# Substitutions in an antibody Fv against a single-stranded DNA-binding protein

The target is single-stranded DNA-binding protein from Morganellaceae: MELLNKVQLIARLGSSPKDNLKYSERNGEAMTYFSVAINRHDSEGKPITDWFNISAYGKIAEIAANFGQKGQLVYIEAKLQPTNNSCSIIMNFQTGVFRVLPNSRNTNAGAQNG

Starting Fv, with heavy and light chains each numbered sequentially: VH: EVKLEESGGGLVQPGGSMKLSCAASGFNFKKYRMDWVRQSPEKGLEWVAEIQVKKGKPAIHYAESVKGRFTVSRDDSKSSVYLQMNSLRAEDTGIYYCSGVVYLYWGQGTLVTVSA VL: QVVLTQSPGIMSASPGEKVTITCSASSSLNEIYWFQQKPGTSPKLWIYSTSSLQSGVPARFRGSGSGTSYSLTISRMEAEDAATYYCQQFLQTPDTFGGGTKLEIK

This is the structural model for those sequences.
Amino acid sequence: MELLNKVQLIARLGSSPKDNLKYSERNGEAMTYFSVAINRHDSEGKPITDWFNISAYGKIAEIAANFGQKGQLVYIEAKLQPTNNSCSIIMNFQTGVFRVLPNSRNTNAGAQNG
Amino acid sequence: EVKLEESGGGLVQPGGSMKLSCAASGFNFKKYRMDWVRQSPEKGLEWVAEIQVKKGKPAIHYAESVKGRFTVSRDDSKSSVYLQMNSLRAEDTGIYYCSGVVYLYWGQGTLVTVSA
Amino acid sequence: QVVLTQSPGIMSASPGEKVTITCSASSSLNEIYWFQQKPGTSPKLWIYSTSSLQSGVPARFRGSGSGTSYSLTISRMEAEDAATYYCQQFLQTPDTFGGGTKLEIK
């Protein structure tokens, strides 16, 4: 019996993943981290930006670093990884998808809350 | 502006050895893994080896068909990656490419012919 | 290792015709890449992450698929699209390529 642990986000990159690309000294595995933003409104109509930090490992980190730039609309698949007192959003070779999406609006109008 | 240039190919007898070089420019070479890929009419494109960033001991992986015979290395001060090929076989014949930045950039290739 | 099987091996299409090239994987994948290669040149990354077009690739190209079944589609064949197309995966070592599809203009 297989259980499900999957995170899907359509969000705008808050940072360029290439800026944090590094390789582990132990085994040479690529790693990066970056933020994404989702704009919404609260129950009172006030604009809110939800920020999510994504950590990527392995070849998916290299994909994100190569093709991702701050401000781009991206589709992400990842998983939740428990940490001390919290959960991390982790992309790896088994669970990671990183895709740059066409920007359907001219400029960054849909992401101006960030 | 990004440029990868392979060299060192040629004609070699079965059982012989050859060293290929790939010189890179136009990107931050030491931050990226590099791959060797070869191409032949019989097998098409075939991944040969990868070498990760050199920070201590880089991770290196080989295709099963070349493991034990080929050795990949890199020299970040020269922005170069190398492929030492030993115990060459006719099936190793092909055009050898280096590729960087997760297959985004490819060199023009260098021909290796292994023939008696 | 993940075996990628492309179909067809060779095909011809007239200008304006819709073209579909398939790539079947022996086990489920997250993403695949497509490369275009013309005679005498190196492969060029054409589609990354299954469906994202590389810079400079005409909008008539589309990539799609998931799991074990992927495709590259040209909505309207142009003479310049004649080339060999390769699918590839590199998320699971060893990295593997499909056998290629040679696309010719009629």

All structures and binding effects here are computed predictions that only experiments could confirm.

## Trial 1: heavy Q52N and light S52N

Heavy Q52, in CDR-H2, only grazes target Y23, G28 and E62. Light S52, in CDR-L2, hydrogen-bonds to the backbone of target V100. For binding to the target, the pair of substitutions is predicted to be beneficial, and this design becomes the template for further changes.

Heavy N52 rests against target Y23 and hydrogen-bonds to the G28 backbone. Light N52 keeps the bond to target V100 and adds packing there, while light E31 loses its packing with target V97. Either asparagine could account for the gain through a closer fit.

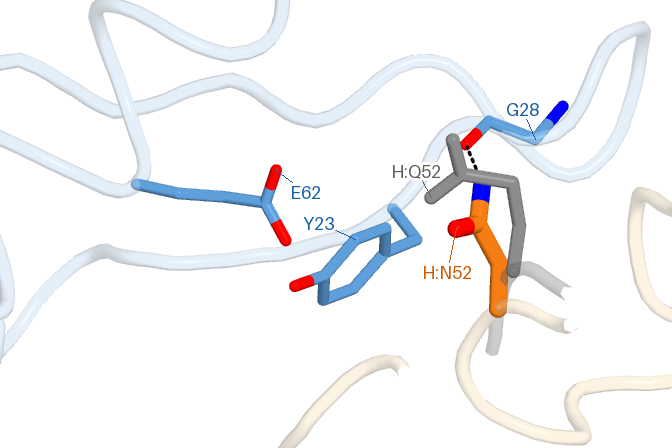
Heavy Q52N beside target Y23, G28 and E62, with the old side chain gray, the new one orange and target residues blue. Only one of the repeated predictions is pictured each time, with dashes for its possible hydrogen bonds; the text follows the consensus of the predictions, so the two can differ.

## Trial 2: heavy Y32R

In the template, heavy Y32 of CDR-H1 just brushes target Y23. Following Y32R, the complex shows improved predicted binding, and the substitution is kept.

Heavy R32 lies against target L21 and hydrogen-bonds to target N66, which also gains a bond from the heavy V101 backbone. Arginine's long stem and polar tip probably suit this mixed surface, outweighing light-chain contacts lost at target G96, F98 and R99.

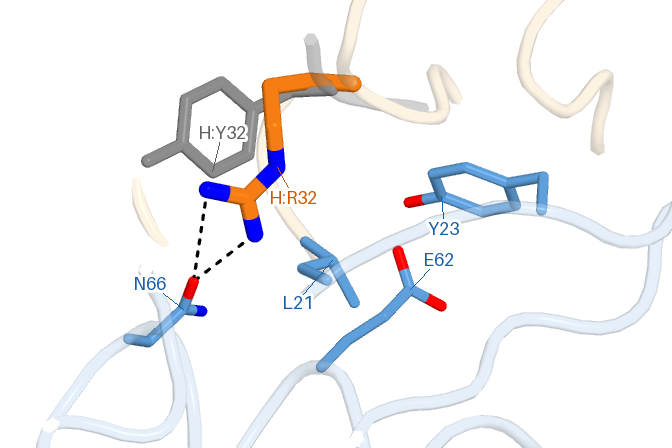
Heavy Y32R with target L21, Y23, E62 and N66.

## Trial 3: heavy N52Y and light T50Y

Heavy N52 sits against target Y23 and G28, bonding to the latter's backbone, while light T50 in CDR-L2 scarcely reaches target R99. With both changed to tyrosine, the design is predicted to be a far poorer binder than the template, which stands.

No reliable pose emerges, so contacts cannot explain the drop. A bulky ring may not fit at one or both sites.

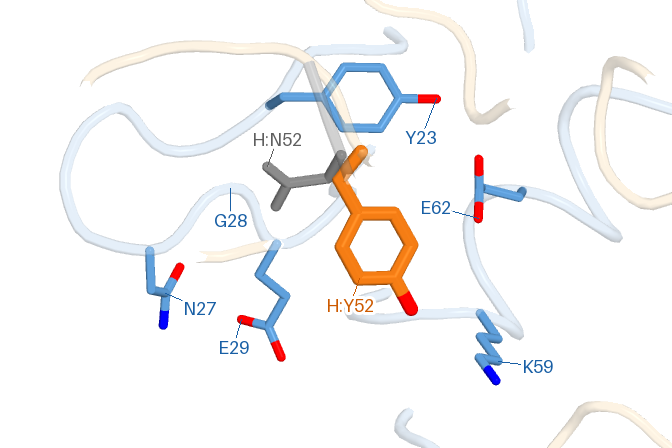
Heavy N52Y with target Y23, G28 and nearby residues.

## Trial 4: heavy V53P

Heavy V53, in CDR-H2, leans on target Y23. With proline here, predicted binding goes up, and V53P joins the template.

Proline meets the same target ring, and the only other change is lost packing between light N30 and target V97. The contacts offer no clear explanation, but proline's restricted backbone may hold the loop in a suitable shape.

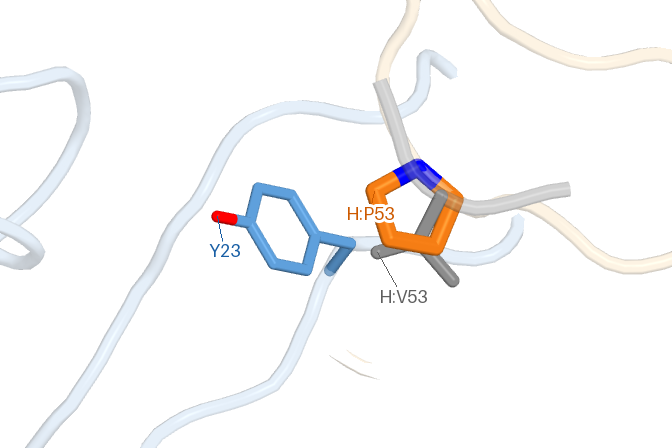
Heavy V53P with target Y23.

## Trial 5: heavy K31L and heavy R32Y

In CDR-H1, heavy K31 skims target L21 and Y23, while heavy R32 contacts target L21 and bonds to N66. Relative to the template, predicted binding deteriorates sharply with the two substitutions, and neither is kept.

Heavy L31 remains marginal. Heavy Y32 still meets target L21 but lacks the N66 bond. Undoing trial 2 probably explains part of the loss, though K31L may add to it.

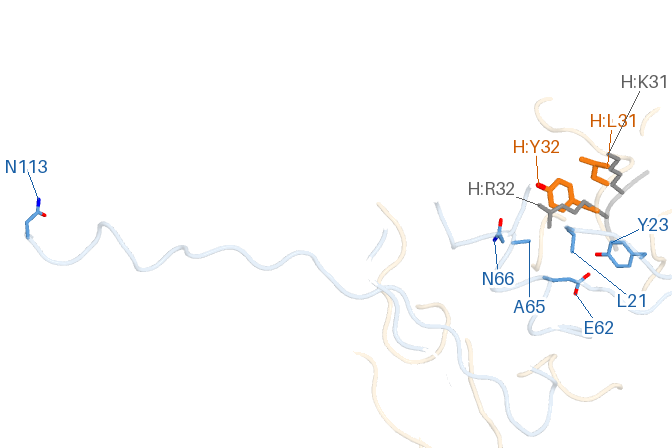
Heavy K31L and R32Y with target L21, Y23, N66 and their neighbors.

## Trial 6: heavy R32D

Heavy R32, which spans target L21 and N66, changes alone to aspartate. The predicted consequence for complex formation is a loss, so arginine stays.

Heavy D32 forms a salt bridge with target K18 but gives up both arginine contacts. Heavy V101 now only touches target N66, without its backbone hydrogen bond. The new charge pair apparently cannot replace what the longer side chain provides.

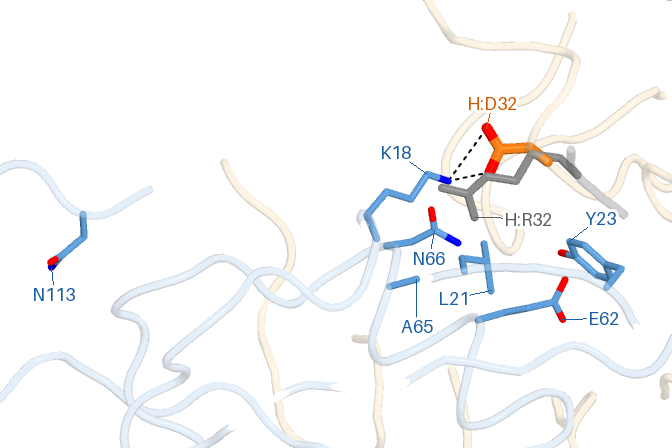
Heavy R32D with target K18, L21, N66 and surrounding residues.

## Trial 7: heavy P53I and heavy Y105R

Heavy P53 rests on target Y23, and heavy Y105 in CDR-H3 hydrogen-bonds to the backbone of target N113. For modelled binding, the combination is detrimental, and the template is unchanged.

Heavy I53 still contacts target Y23, heavy R105 finds no stable partner, and light N30 regains packing with target V97. The cost could come from losing proline's rigidity, the tyrosine's hydrogen bond, or both.

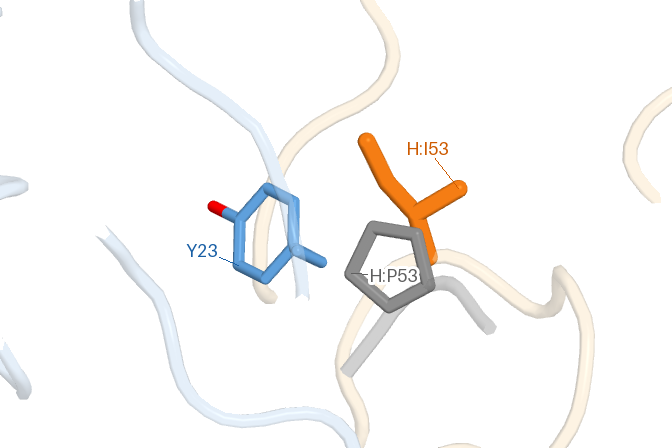
Heavy P53I with target Y23.

## Trial 8: light Y33K and light L53F

Light Y33, in CDR-L1, lies against I63 on a target helix. Light L53, in CDR-L2, has no consistent target contact. Following both substitutions, the complex shows severely impaired predicted binding, and the pair is dropped.

The binder can no longer be placed with confidence. Putting a charge beside hydrophobic target I63 is a plausible cause, but the effect of L53F cannot be separated out.

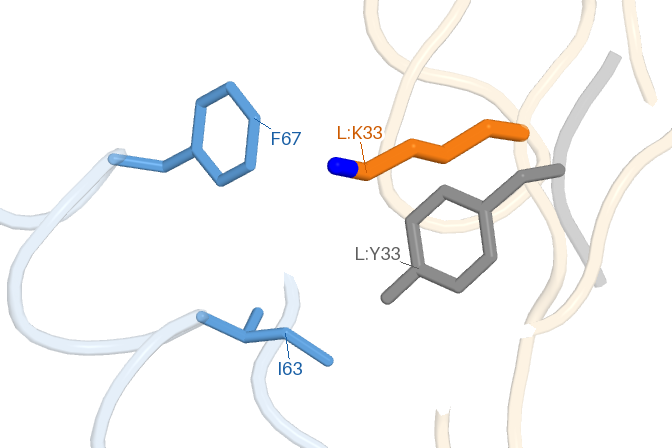
Light Y33K with target I63 and F67.

## Trial 9: heavy K31R and light F90L

Heavy K31 has only glancing contact with target L21 and Y23. Light F90, in CDR-L3, presses against target K59 and I63 and bonds to K59 through its own backbone. The substituted design is predicted to be a better binder than the template and replaces it.

Light L90 preserves those contacts, heavy R31 merely grazes target Y23, and heavy K54 gains a hydrogen bond to the target R26 backbone. A subtle improvement in fit is possible, but neither substitution can be credited alone.

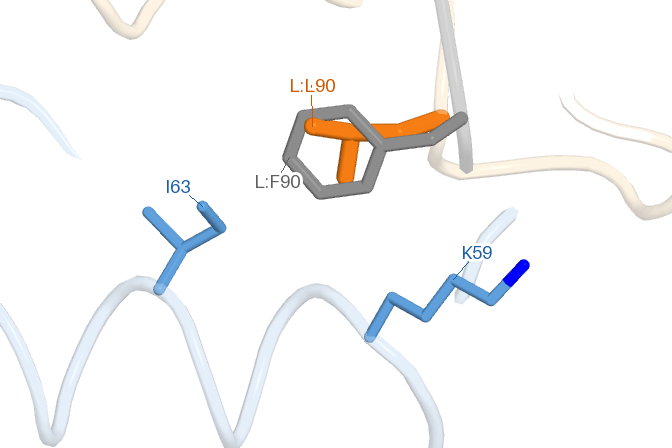
Light F90L with target K59 and I63.

## Trial 10: light Y33R

Light Y33, still against target I63, is the only residue changed. With arginine here, predicted binding goes down steeply, so tyrosine remains.

No dependable bound structure results. This position alone can therefore disrupt the modelled complex. Together with trial 8, this suggests that the hydrophobic helix face accepts an aromatic ring much more readily than a positive charge.

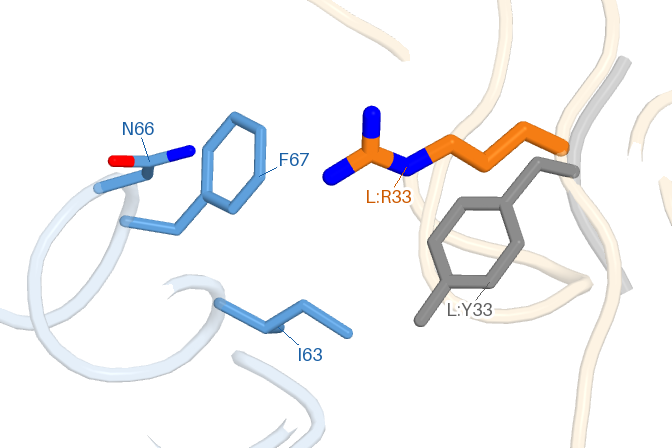
Light Y33R with target I63, N66 and F67.

## Trial 11: heavy N52R and light N52K

Heavy N52 contacts target Y23 and bonds to the G28 backbone. Light N52 both touches target V100 and bonds to its backbone. Against the template, computed binding deteriorates greatly, and both asparagines stay.

Heavy R52 keeps the bond to target G28 but packs there instead of on Y23. Light K52 only skims target V100 and nearby residues. Also lost are the heavy E50 salt bridge to target K59 and the bonds from heavy K54 to target R26 and light N30 to target Q94. One or both long cationic side chains may unsettle the wider interface.

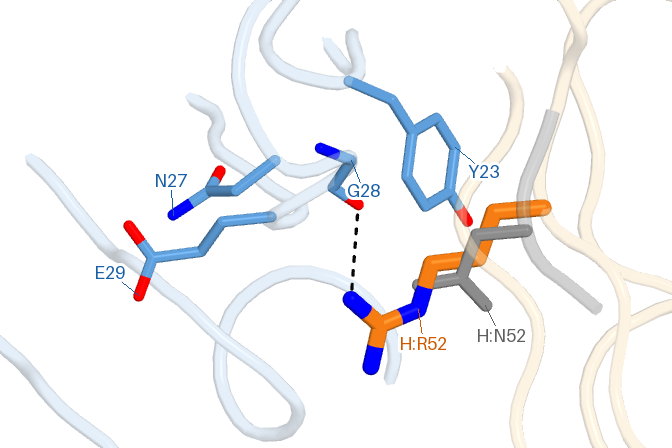
Heavy N52R with target Y23, N27, G28 and E29.

## Trial 12: light Y48E

Light Y48, a framework residue, sits against target F67. The substitution makes essentially no difference to predicted complex formation, and the template keeps tyrosine.

Light E48 still meets target F67, perhaps through its methylene groups, so a ring seems unnecessary here. Hydrogen bonds from light S49 to target F98 and R99, and from heavy K54 to target R26, disappear without evident net cost.

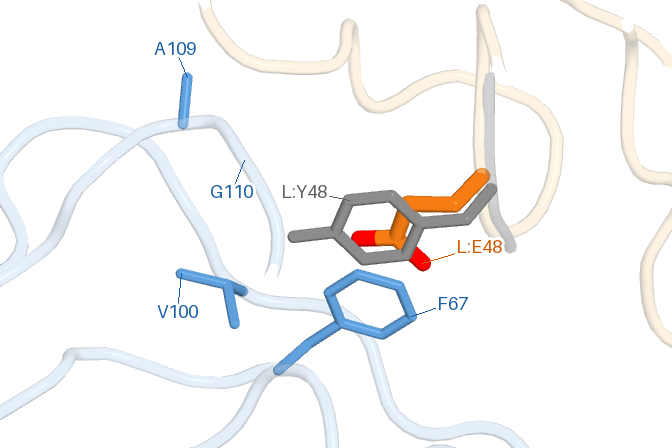
Light Y48E with target F67, V100, A109 and G110.

## Trial 13: heavy F27H

Heavy F27, in CDR-H1, makes no lasting contact with the target. For predicted binding, F27H is neutral and is not carried forward.

Histidine is likewise unengaged, which probably explains the tolerance. Heavy K54 trades its bond to target R26 for packing against target G28.

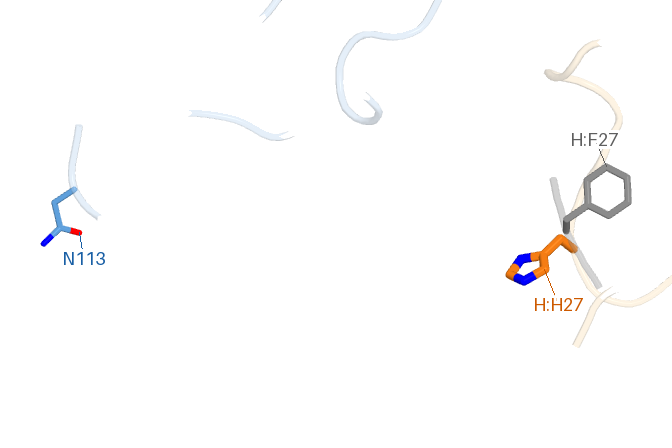
Heavy F27H with target N113.

## Trial 14: heavy N52S

Heavy N52 engages target Y23 and the G28 backbone. Following N52S, the modelled complex shows roughly unchanged binding, and asparagine is retained.

Serine keeps the packing with target Y23 but not the G28 bond. Heavy K54 loses its bond to target R26, while light E31 gains one to the target F98 backbone. A compact fit against Y23 may matter more than the G28 bond.

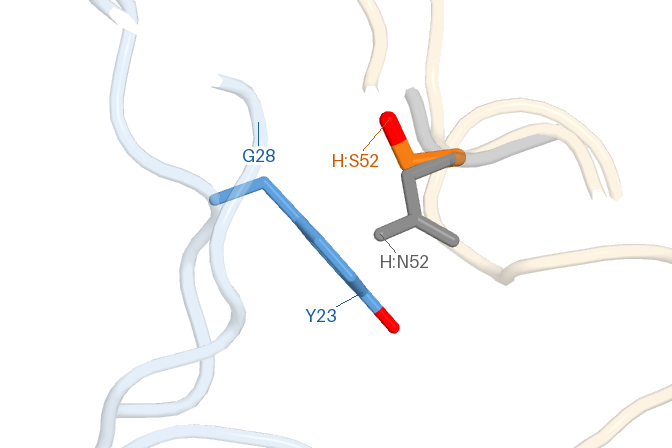
Heavy N52S with target Y23 and G28.

## Trial 15: light E31F

Light E31, in CDR-L1, lies along target strand residues V97 and R99 and forms a salt bridge with R99. With phenylalanine here, the design is expected to be a poorer binder than the template and is set aside.

The ring contacts target I60 and I63 instead. Light T50 gains a bond to target R99, but light L45, L90 and L91 lose packing with target F67, I63 and K59, respectively. The new hydrophobic contact apparently does not repay the lost salt bridge and disturbed neighbors.

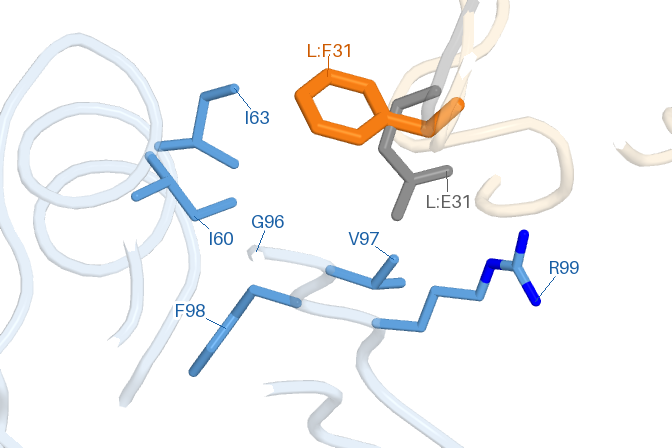
Light E31F with target I60, I63, V97, R99 and adjacent residues.

## Trial 16: light D95E

Light D95, in CDR-L3, forms a salt bridge with target K59. When it lengthens to glutamate, predicted binding stays put, as does the template.

The bridge survives, suggesting that either acid serves. Light L90 loses its contacts with target K59, while heavy L104 comes to rest against target N66.

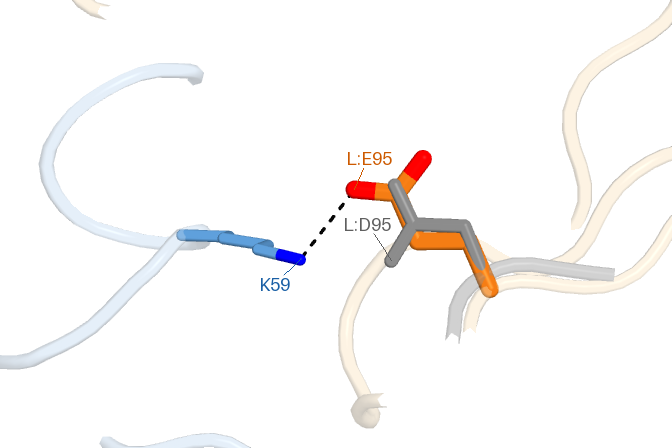
Light D95E with target K59.

## Trial 17: heavy L104I

Heavy L104, in CDR-H3, has no stable target partner in the template. With isoleucine, predicted binding remains about level, and the substitution is not adopted.

Heavy I104 reaches target N66 and F67, so added contact alone does not guarantee a better prediction.

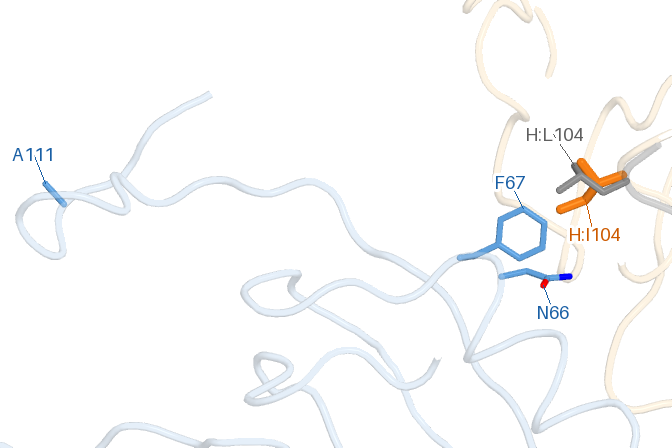
Heavy L104I with target N66, F67 and A111.

## The resulting design

The best design comes from trial 9 and carries heavy K31R, Y32R, Q52N and V53P with light S52N and F90L. It is predicted to bind far better than the starting Fv, and its interface is modelled with confidence.

Its sequence: VH: EVKLEESGGGLVQPGGSMKLSCAASGFNFKRRRMDWVRQSPEKGLEWVAEINPKKGKPAIHYAESVKGRFTVSRDDSKSSVYLQMNSLRAEDTGIYYCSGVVYLYWGQGTLVTVSA VL: QVVLTQSPGIMSASPGEKVTITCSASSSLNEIYWFQQKPGTSPKLWIYSTSNLQSGVPARFRGSGSGTSYSLTISRMEAEDAATYYCQQLLQTPDTFGGGTKLEIK

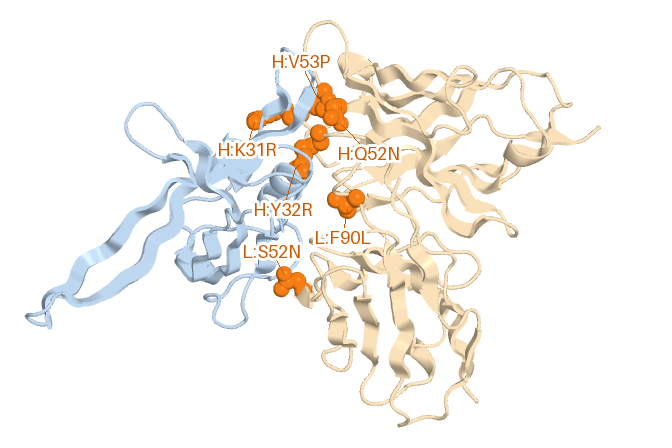
The whole final complex, with the target pale blue, the binder pale orange and side chains that differ from the start as orange spheres.

## What the predictions favor

On the target helix, the predictions favor complementary charges beside hydrophobic packing. Heavy E50 and an acid at light 95 pair with target K59, and heavy R33 pairs with target E62. Light Y33 and L90 cover target I63, while light L45 and the more tolerant position light 48 meet target F67.

Around target L21 and Y23, they favor arginine at heavy 32, which also reaches target N66, a compact polar residue at heavy 52, and proline at heavy 53. Along target F93 to V100, the favored design uses asparagines at light 30 and 52 for hydrogen bonds to the target backbone, and glutamate at light 31 opposite target R99.

The predictions argue against a positive charge at light 33, tyrosine or aspartate at heavy 32, and phenylalanine at light 31. Large side chains at position 52 of either chain also look risky, although that evidence comes only from paired substitutions.